Student: Which surface of the target does this binder cover?

Tutor: It lies across a tryptophan-bearing loop rich in arginine and lysine, a neighbouring acidic strand, and loops offering prolines and another tryptophan. The target is 2-amino-4-hydroxy-6-hydroxymethyldihydropteridine pyrophosphokinase from Bacteroidota.

Student: Here is the target sequence: MNQSILVIGGNLGPREQHLQQAVSLIHAEAGPVRKASALYETAAWGKVEQPAYLNQALLIDTVLEAPALLEKLLEIEHRIGRIRREKWGARVIDIDIIFYNDAIIQTPTLKVPHPQMQHRRFVLVPIVEIAPDWVHPLLGRNMVELLEQTSDTLEVRKVQ

And here is the starting minibinder, with 86 residues and three helices: MEKEFKEELKEAQNLLKEMEEEFEKGNKGISIQDVEMAQYMGFYLYHERKDLVREGASEEEMEELLKEIDFLLSEVEKLKEMVKNQ

The two are predicted to dock like this:
Amino acid sequence: MNQSILVIGGNLGPREQHLQQAVSLIHAEAGPVRKASALYETAAWGKVEQPAYLNQALLIDTVLEAPALLEKLLEIEHRIGRIRREKWGARVIDIDIIFYNDAIIQTPTLKVPHPQMQHRRFVLVPIVEIAPDWVHPLLGRNMVELLEQTSDTLEVRKVQ
Amino acid sequence: MEKEFKEELKEAQNLLKEMEEEFEKGNKGISIQDVEMAQYMGFYLYHERKDLVREGASEEEMEELLKEIDFLLSEVEKLKEMVKNQ
């Protein structure tokens, strides 16, 4: 049994419904969701006005190896309706693998830990809620320390 | 799909290059928001590569594209810090 931390998000259409669909499909097909953070809202950035993002962190148990987990998550994204409407535009759903056990995976199709996670508050804030003491295997710091060190200043607001 | 992806990657790289050149000239009109646009483009490309993975792009091609995206985002982070500190 393996442990993985995922972050899911989106800013196109009924965001909460899409996230709920993702959690349900992940639980049923990738493995049980043991912890889920609150939903967190951040402004979308860009010159073109876009709806705000909702993001959520998940801690799952899975019997899938990391490549199979990626394949399953890509399939789930597609089924919920991953579509490209405009260049640089809004997104229905993104499901990212942030951690998979303490593994360091650097293949052409999969990077674990996620290479941008330490730079984005919308990833770090929800993970700190559910796994504050989780240690990044390359950086050697836990999630609280990474959040303190990031240069990202975007507001991340818990949604009720 | 792949051709469009490479064109978008080039667009992001060109934007970053232009900002780096203007910063080196001492242009104080480059804002954090301008640099964050390039960051967004890099992040967007990183997520959009999933379509290429789904379509079975070769491992060699994916490795090359990911290297370029990682380099772009690394340089954006450096520029963001420099602009923030000016």

How are mutations judged?

Tutor: All structures and binding effects here are computed predictions, with no laboratory measurement behind them. Each variant is compared with its parent, the best design so far.

Student: What does Glu77→Gln do in binder helix 3?

Tutor: The predicted effect is positive, so this becomes the parent. Glutamine stays against target His119 but drops the hydrogen bond to target Ser151, while binder Leu66 gains contact with target Thr109. Removing the charge may help, though the contacts don't show why.

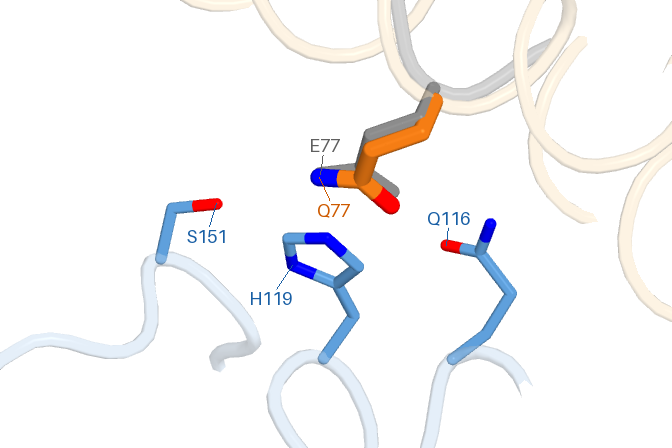
Glu77→Gln near target Gln116, His119 and Ser151, with the old side chain gray, the new one orange and target residues blue. Only one of the repeated predictions is pictured each time, with dashes for its possible hydrogen bonds; only those that persist from model to model count as bonds in the text.

Student: And Glu8→Lys + Leu45→Phe, in helices 1 and 2?

Tutor: The predicted effect is strongly negative, and the binder can no longer be placed reliably. Glu8 forms a salt bridge with target Arg84, and both original residues touch target Trp88. Charge repulsion or crowding by phenylalanine could be responsible.

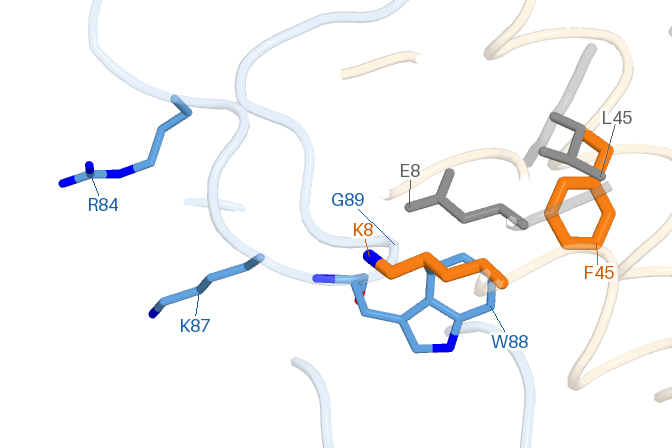
Glu8→Lys + Leu45→Phe near target Arg84, Lys87 and Trp88.

Student: What about Leu66→Glu in helix 3?

Tutor: Its predicted effect is strongly negative, leaving no dependable binding arrangement. Leucine rests against target Pro108, Thr109 and Lys111, where partly burying a charge is probably costly.

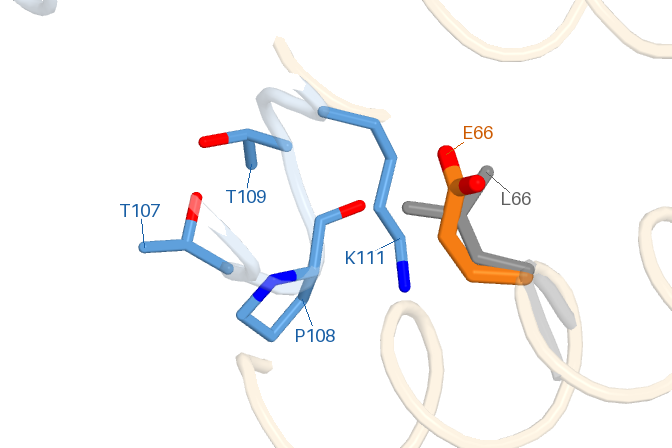
Leu66→Glu beside target Pro108, Thr109 and Lys111.

Student: How does Leu45→Met fare?

Tutor: The prediction is negative. Methionine still meets target Trp88, but contacts elsewhere with target Arg82, Arg91 and Thr109 disappear. Branched leucine may seat the helix better than flexible methionine.

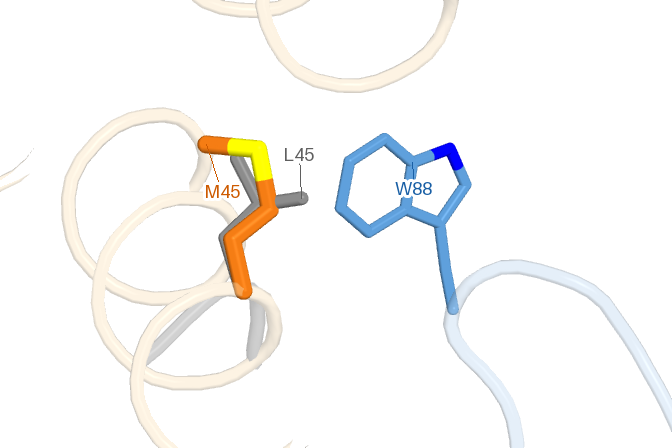
Leu45→Met beside target Trp88.

Student: And Leu66→Gly?

Tutor: The predicted effect is neutral, and the parent stays. Glycine gives up leucine's contacts with target Pro108, Thr109 and Lys111. They seem dispensable, suggesting that glutamate's penalty comes from what it introduces.

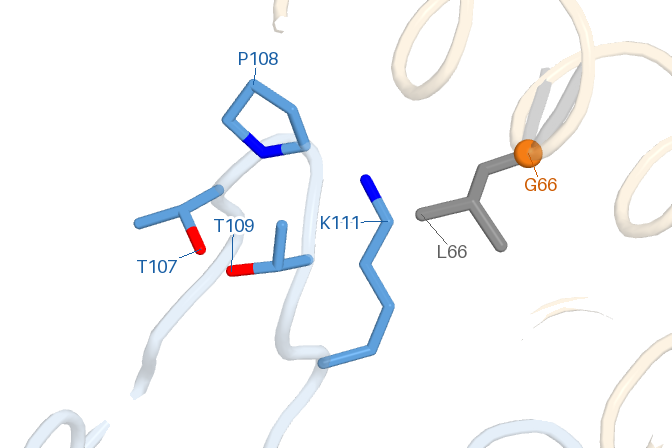
Leu66→Gly near target Pro108, Thr109 and Lys111.

Student: What happens with Tyr46→Phe in helix 2?

Tutor: A negative effect is predicted. Either ring lies against target His114 and Pro115, but binder Lys50 and Leu66 lose some packing. The hydroxyl has no evident hydrogen-bond partner on the target, so its value is unexplained.

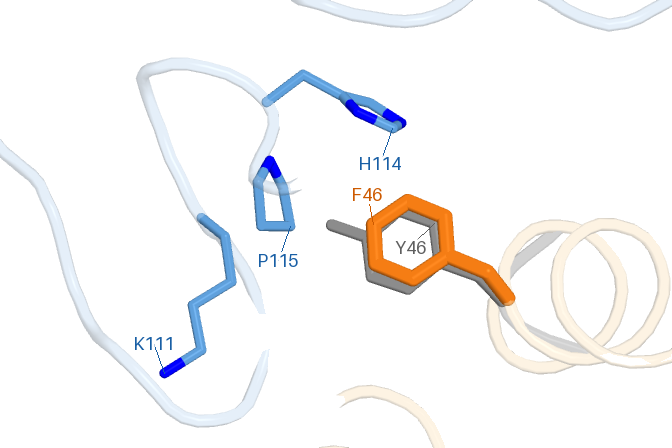
Tyr46→Phe with target Lys111, His114 and Pro115.

Student: And Met41→Leu, on the same helix?

Tutor: It comes out negative in the prediction. Leucine keeps contact with target Trp88, but binder Tyr40 leaves that ring and binder Tyr44 loses its hydrogen bond to the target's Glu86 backbone. Branching here may disturb the neighbouring aromatics.

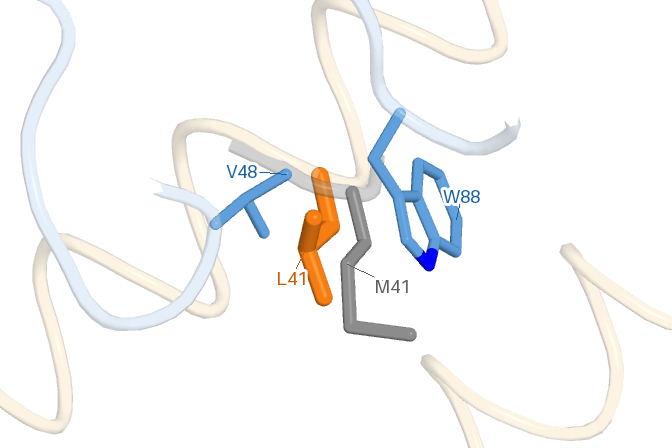
Met41→Leu near target Val48 and Trp88.

Student: What about Glu36→Phe, earlier in helix 2?

Tutor: The predicted effect is strongly negative, and the binder's placement becomes uncertain. Glu36 has no consistent target partner in this parent, so lost contacts don't explain it.

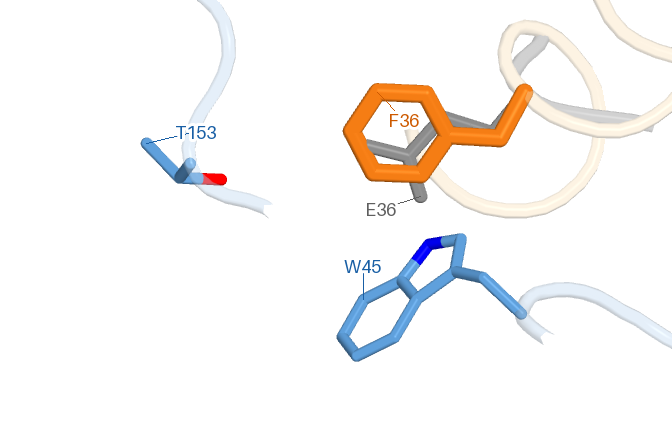
Glu36→Phe near target Trp45 and Thr153.

Student: And Leu45→Ala + Arg49→Leu, both in helix 2?

Tutor: Together they have a large negative predicted effect, with no reliable complex. Alanine shortens the side chain touching target Trp88, while leucine cannot reproduce Arg49's hydrogen bond to the target's Thr109 backbone. Either loss could matter.

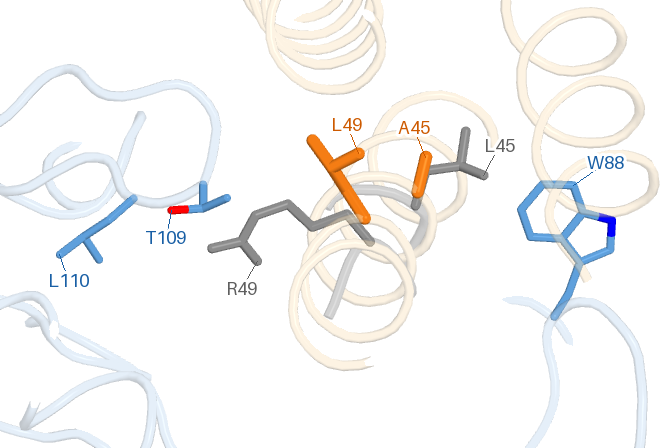
Leu45→Ala + Arg49→Leu laid onto the parent's pose, near target Trp88, Thr109 and Leu110.

Student: How about His47→Gln + Ser74→Asp, in helices 2 and 3?

Tutor: The predicted effect is positive, and both carry forward. Gln47 preserves histidine's contacts with target Arg82, Arg91, Asp94 and Asp96. Asp74 hydrogen-bonds to target Gln116, which serine only grazes, and binder Lys50 gains a salt bridge to target Asp94. These new bonds may help, but neither mutation can be credited alone.

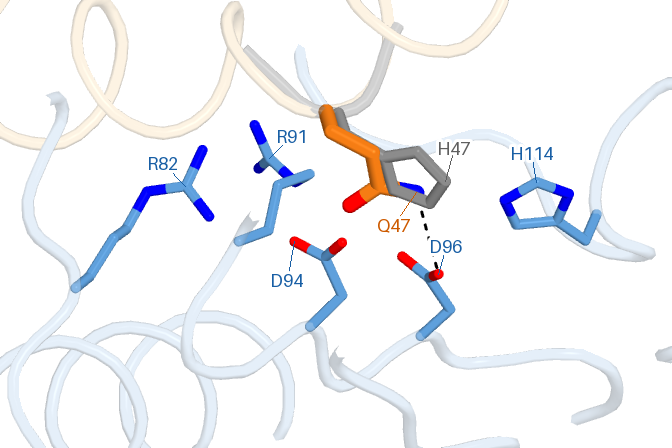
His47→Gln among target Arg82, Arg91, Asp94 and Asp96.

Student: What does Gln47→Ser + Glu59→Lys do?

Tutor: The prediction is neutral, so neither is kept. Serine trades glutamine's packing and its bond to target Asp96 for hydrogen bonds to target Arg82, Arg91 and Asp94, perhaps an even exchange. Binder position 59, in helix 3, touches target Pro108 with either charge.

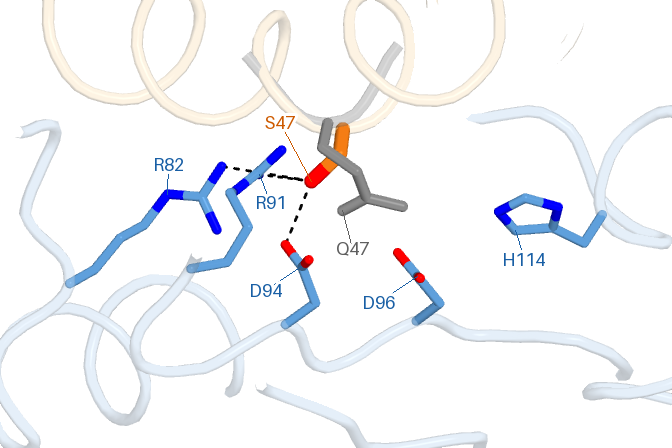
Gln47→Ser among target Arg82, Arg91, Asp94 and Asp96.

Student: And Tyr44→Ile + Gln47→Leu?

Tutor: That pair's predicted effect is strongly negative. Isoleucine still touches target Trp88 but loses tyrosine's hydrogen bonds to that loop's backbone. Leucine loses the bond to target Asp96, and binder Glu48 its salt bridge to target Arg82. Hydrophobic contact alone seems insufficient in this polar region.

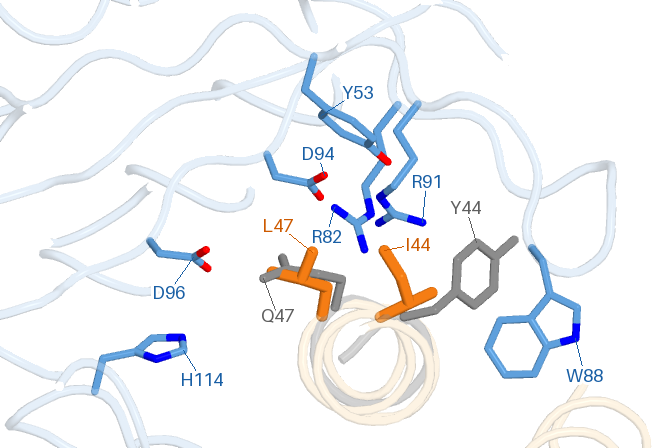
Tyr44→Ile + Gln47→Leu near target Arg82, Trp88, Arg91 and Asp96.

Student: What about Asp74→Asn?

Tutor: The predicted effect is neutral, and aspartate stays. Both hydrogen-bond to target Gln116, so the charge appears unnecessary. Binder Asp70 also loses its salt bridge to target Lys111, without evident cost.

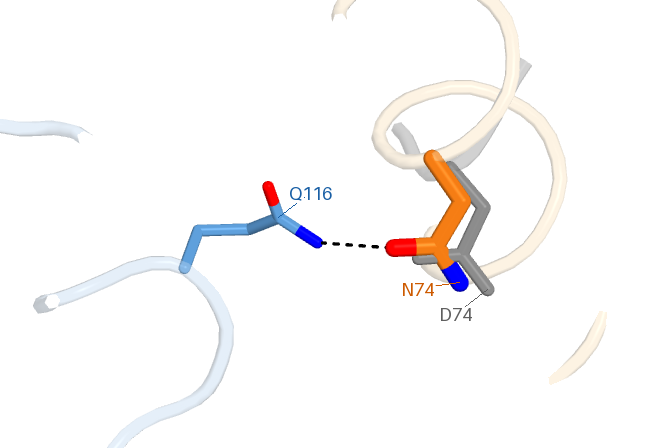
Asp74→Asn beside target Gln116.

Student: And Glu8→Arg?

Tutor: A large negative effect is predicted. Arginine still lies against target Lys87 and Trp88, but the salt bridge to target Arg84 is gone. As the earlier lysine variant also suggests, this basic loop probably disfavors another positive charge.

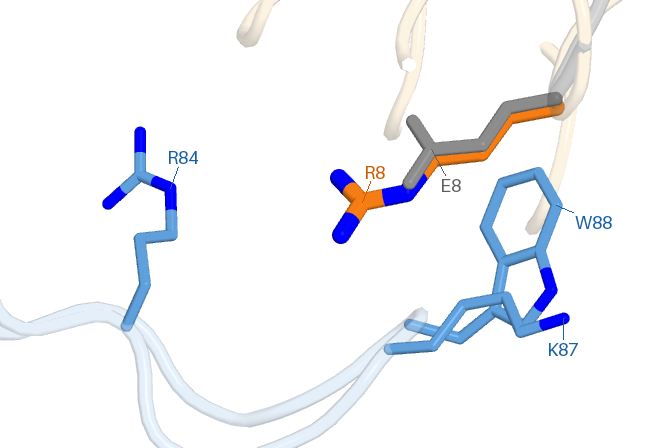
Glu8→Arg near target Arg84, Lys87 and Trp88.

Student: How does Gln39→Glu + Leu73→Met fare, in helices 2 and 3?

Tutor: The prediction is positive, making this the parent. Glu39 brushes target Trp45, whereas glutamine has no steady partner, and Met73 keeps leucine's contact with target Gln116. Binder Phe43 shifts from target Gln116 and Arg120 to Trp45. That aromatic pairing may help, though the mutations' contributions can't be separated.

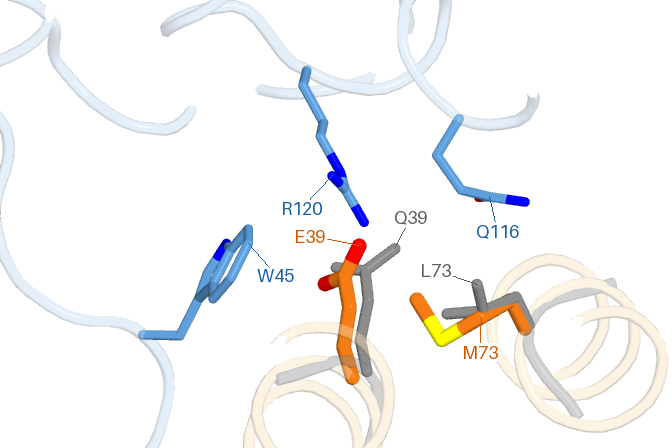
Gln39→Glu + Leu73→Met with target Trp45, Gln116 and Arg120.

Student: And Glu4→Asp + Leu66→Arg, in helices 1 and 3?

Tutor: The predicted effect is strongly negative, with no trustworthy placement. Shorter aspartate may miss Glu4's salt bridge to target Arg84, while arginine puts a positive charge where leucine touches target Lys111. Either could be responsible.

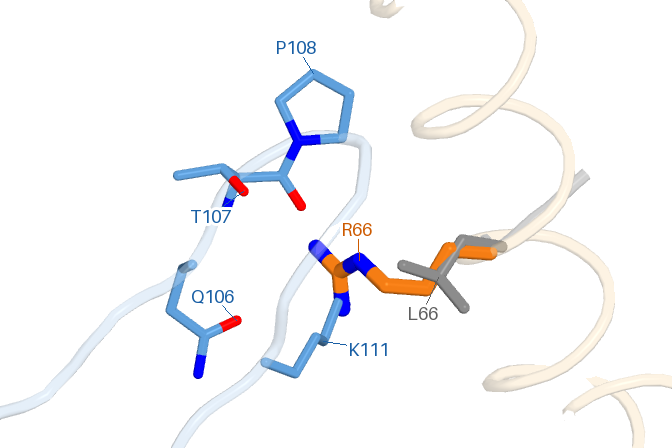
Leu66→Arg laid onto the parent's pose, near target Thr107, Pro108 and Lys111.

Student: What about Asp51→Glu in helix 2?

Tutor: Its predicted effect is negative, although the salt bridge to target Arg82 survives. Binder Met62 loses target Thr109, and binder Glu36 approaches the like-charged target Asp152. The extra length may nudge the binder out of position.

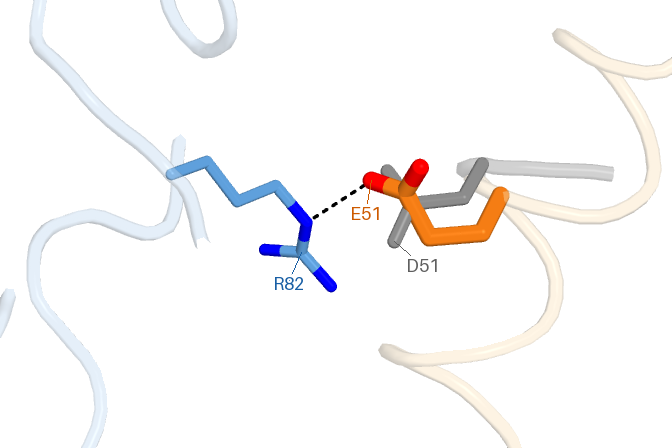
Asp51→Glu beside target Arg82.

Student: And Asp70→Ile in helix 3?

Tutor: A positive effect is predicted, and the mutation is kept. Isoleucine exchanges a salt bridge with target Lys111 for packing against that lysine and target Pro115, whose hydrocarbon surfaces plausibly suit it. Binder Tyr40 also switches its hydrogen bond from the target's Trp88 backbone to target Tyr53.

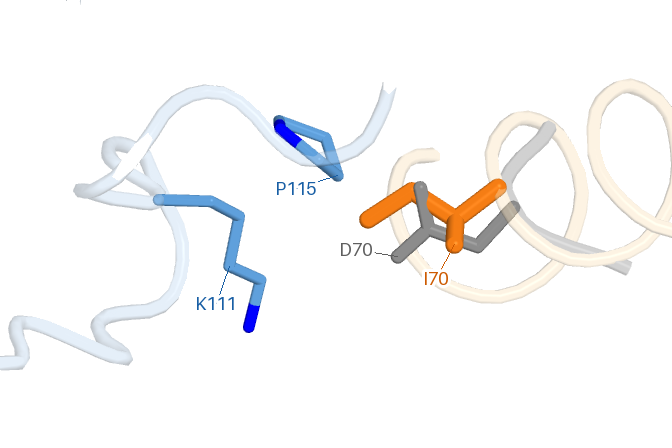
Asp70→Ile beside target Lys111 and Pro115.

Student: Which design is best overall?

Tutor: The one carrying Gln39→Glu + His47→Gln + Asp70→Ile + Leu73→Met + Ser74→Asp + Glu77→Gln. Against the start, the predicted effect is strongly positive, and the interface is modelled with confidence.

Its sequence is: MEKEFKEELKEAQNLLKEMEEEFEKGNKGISIQDVEMAEYMGFYLYQERKDLVREGASEEEMEELLKEIIFLMDEVQKLKEMVKNQ

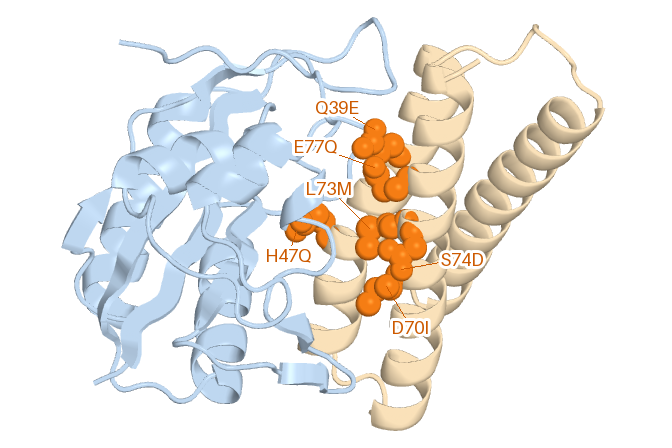
The whole final complex, with the target pale blue, the binder pale orange and side chains that differ from the start as orange spheres.

Student: So what does this target want from a binder?

Tutor: The predictions favor acids at binder positions 4, 8, 11, 48 and 51, facing the target's basic loop, with the clearest support for Glu8 and the short Asp51. Around target Trp88 they favor binder Met41, Tyr44 and Leu45, where shape seems to matter as well as hydrophobicity. Helix 2 also does best with tyrosine at 46 and a polar side chain at 47, while its Tyr40 and Phe43 meet target Trp45 and its Lys50 pairs with target Glu77 and Asp96.

On helix 3, they favor hydrophobic isoleucine at 70, neutral glutamine at 77 and possibly a hydrogen-bonding residue at 74. They disfavor positive charge at 8, phenylalanine at 36, probably either charge at 66, and nonpolar replacements that strip the hydrogen bonds from 44 and 47 together.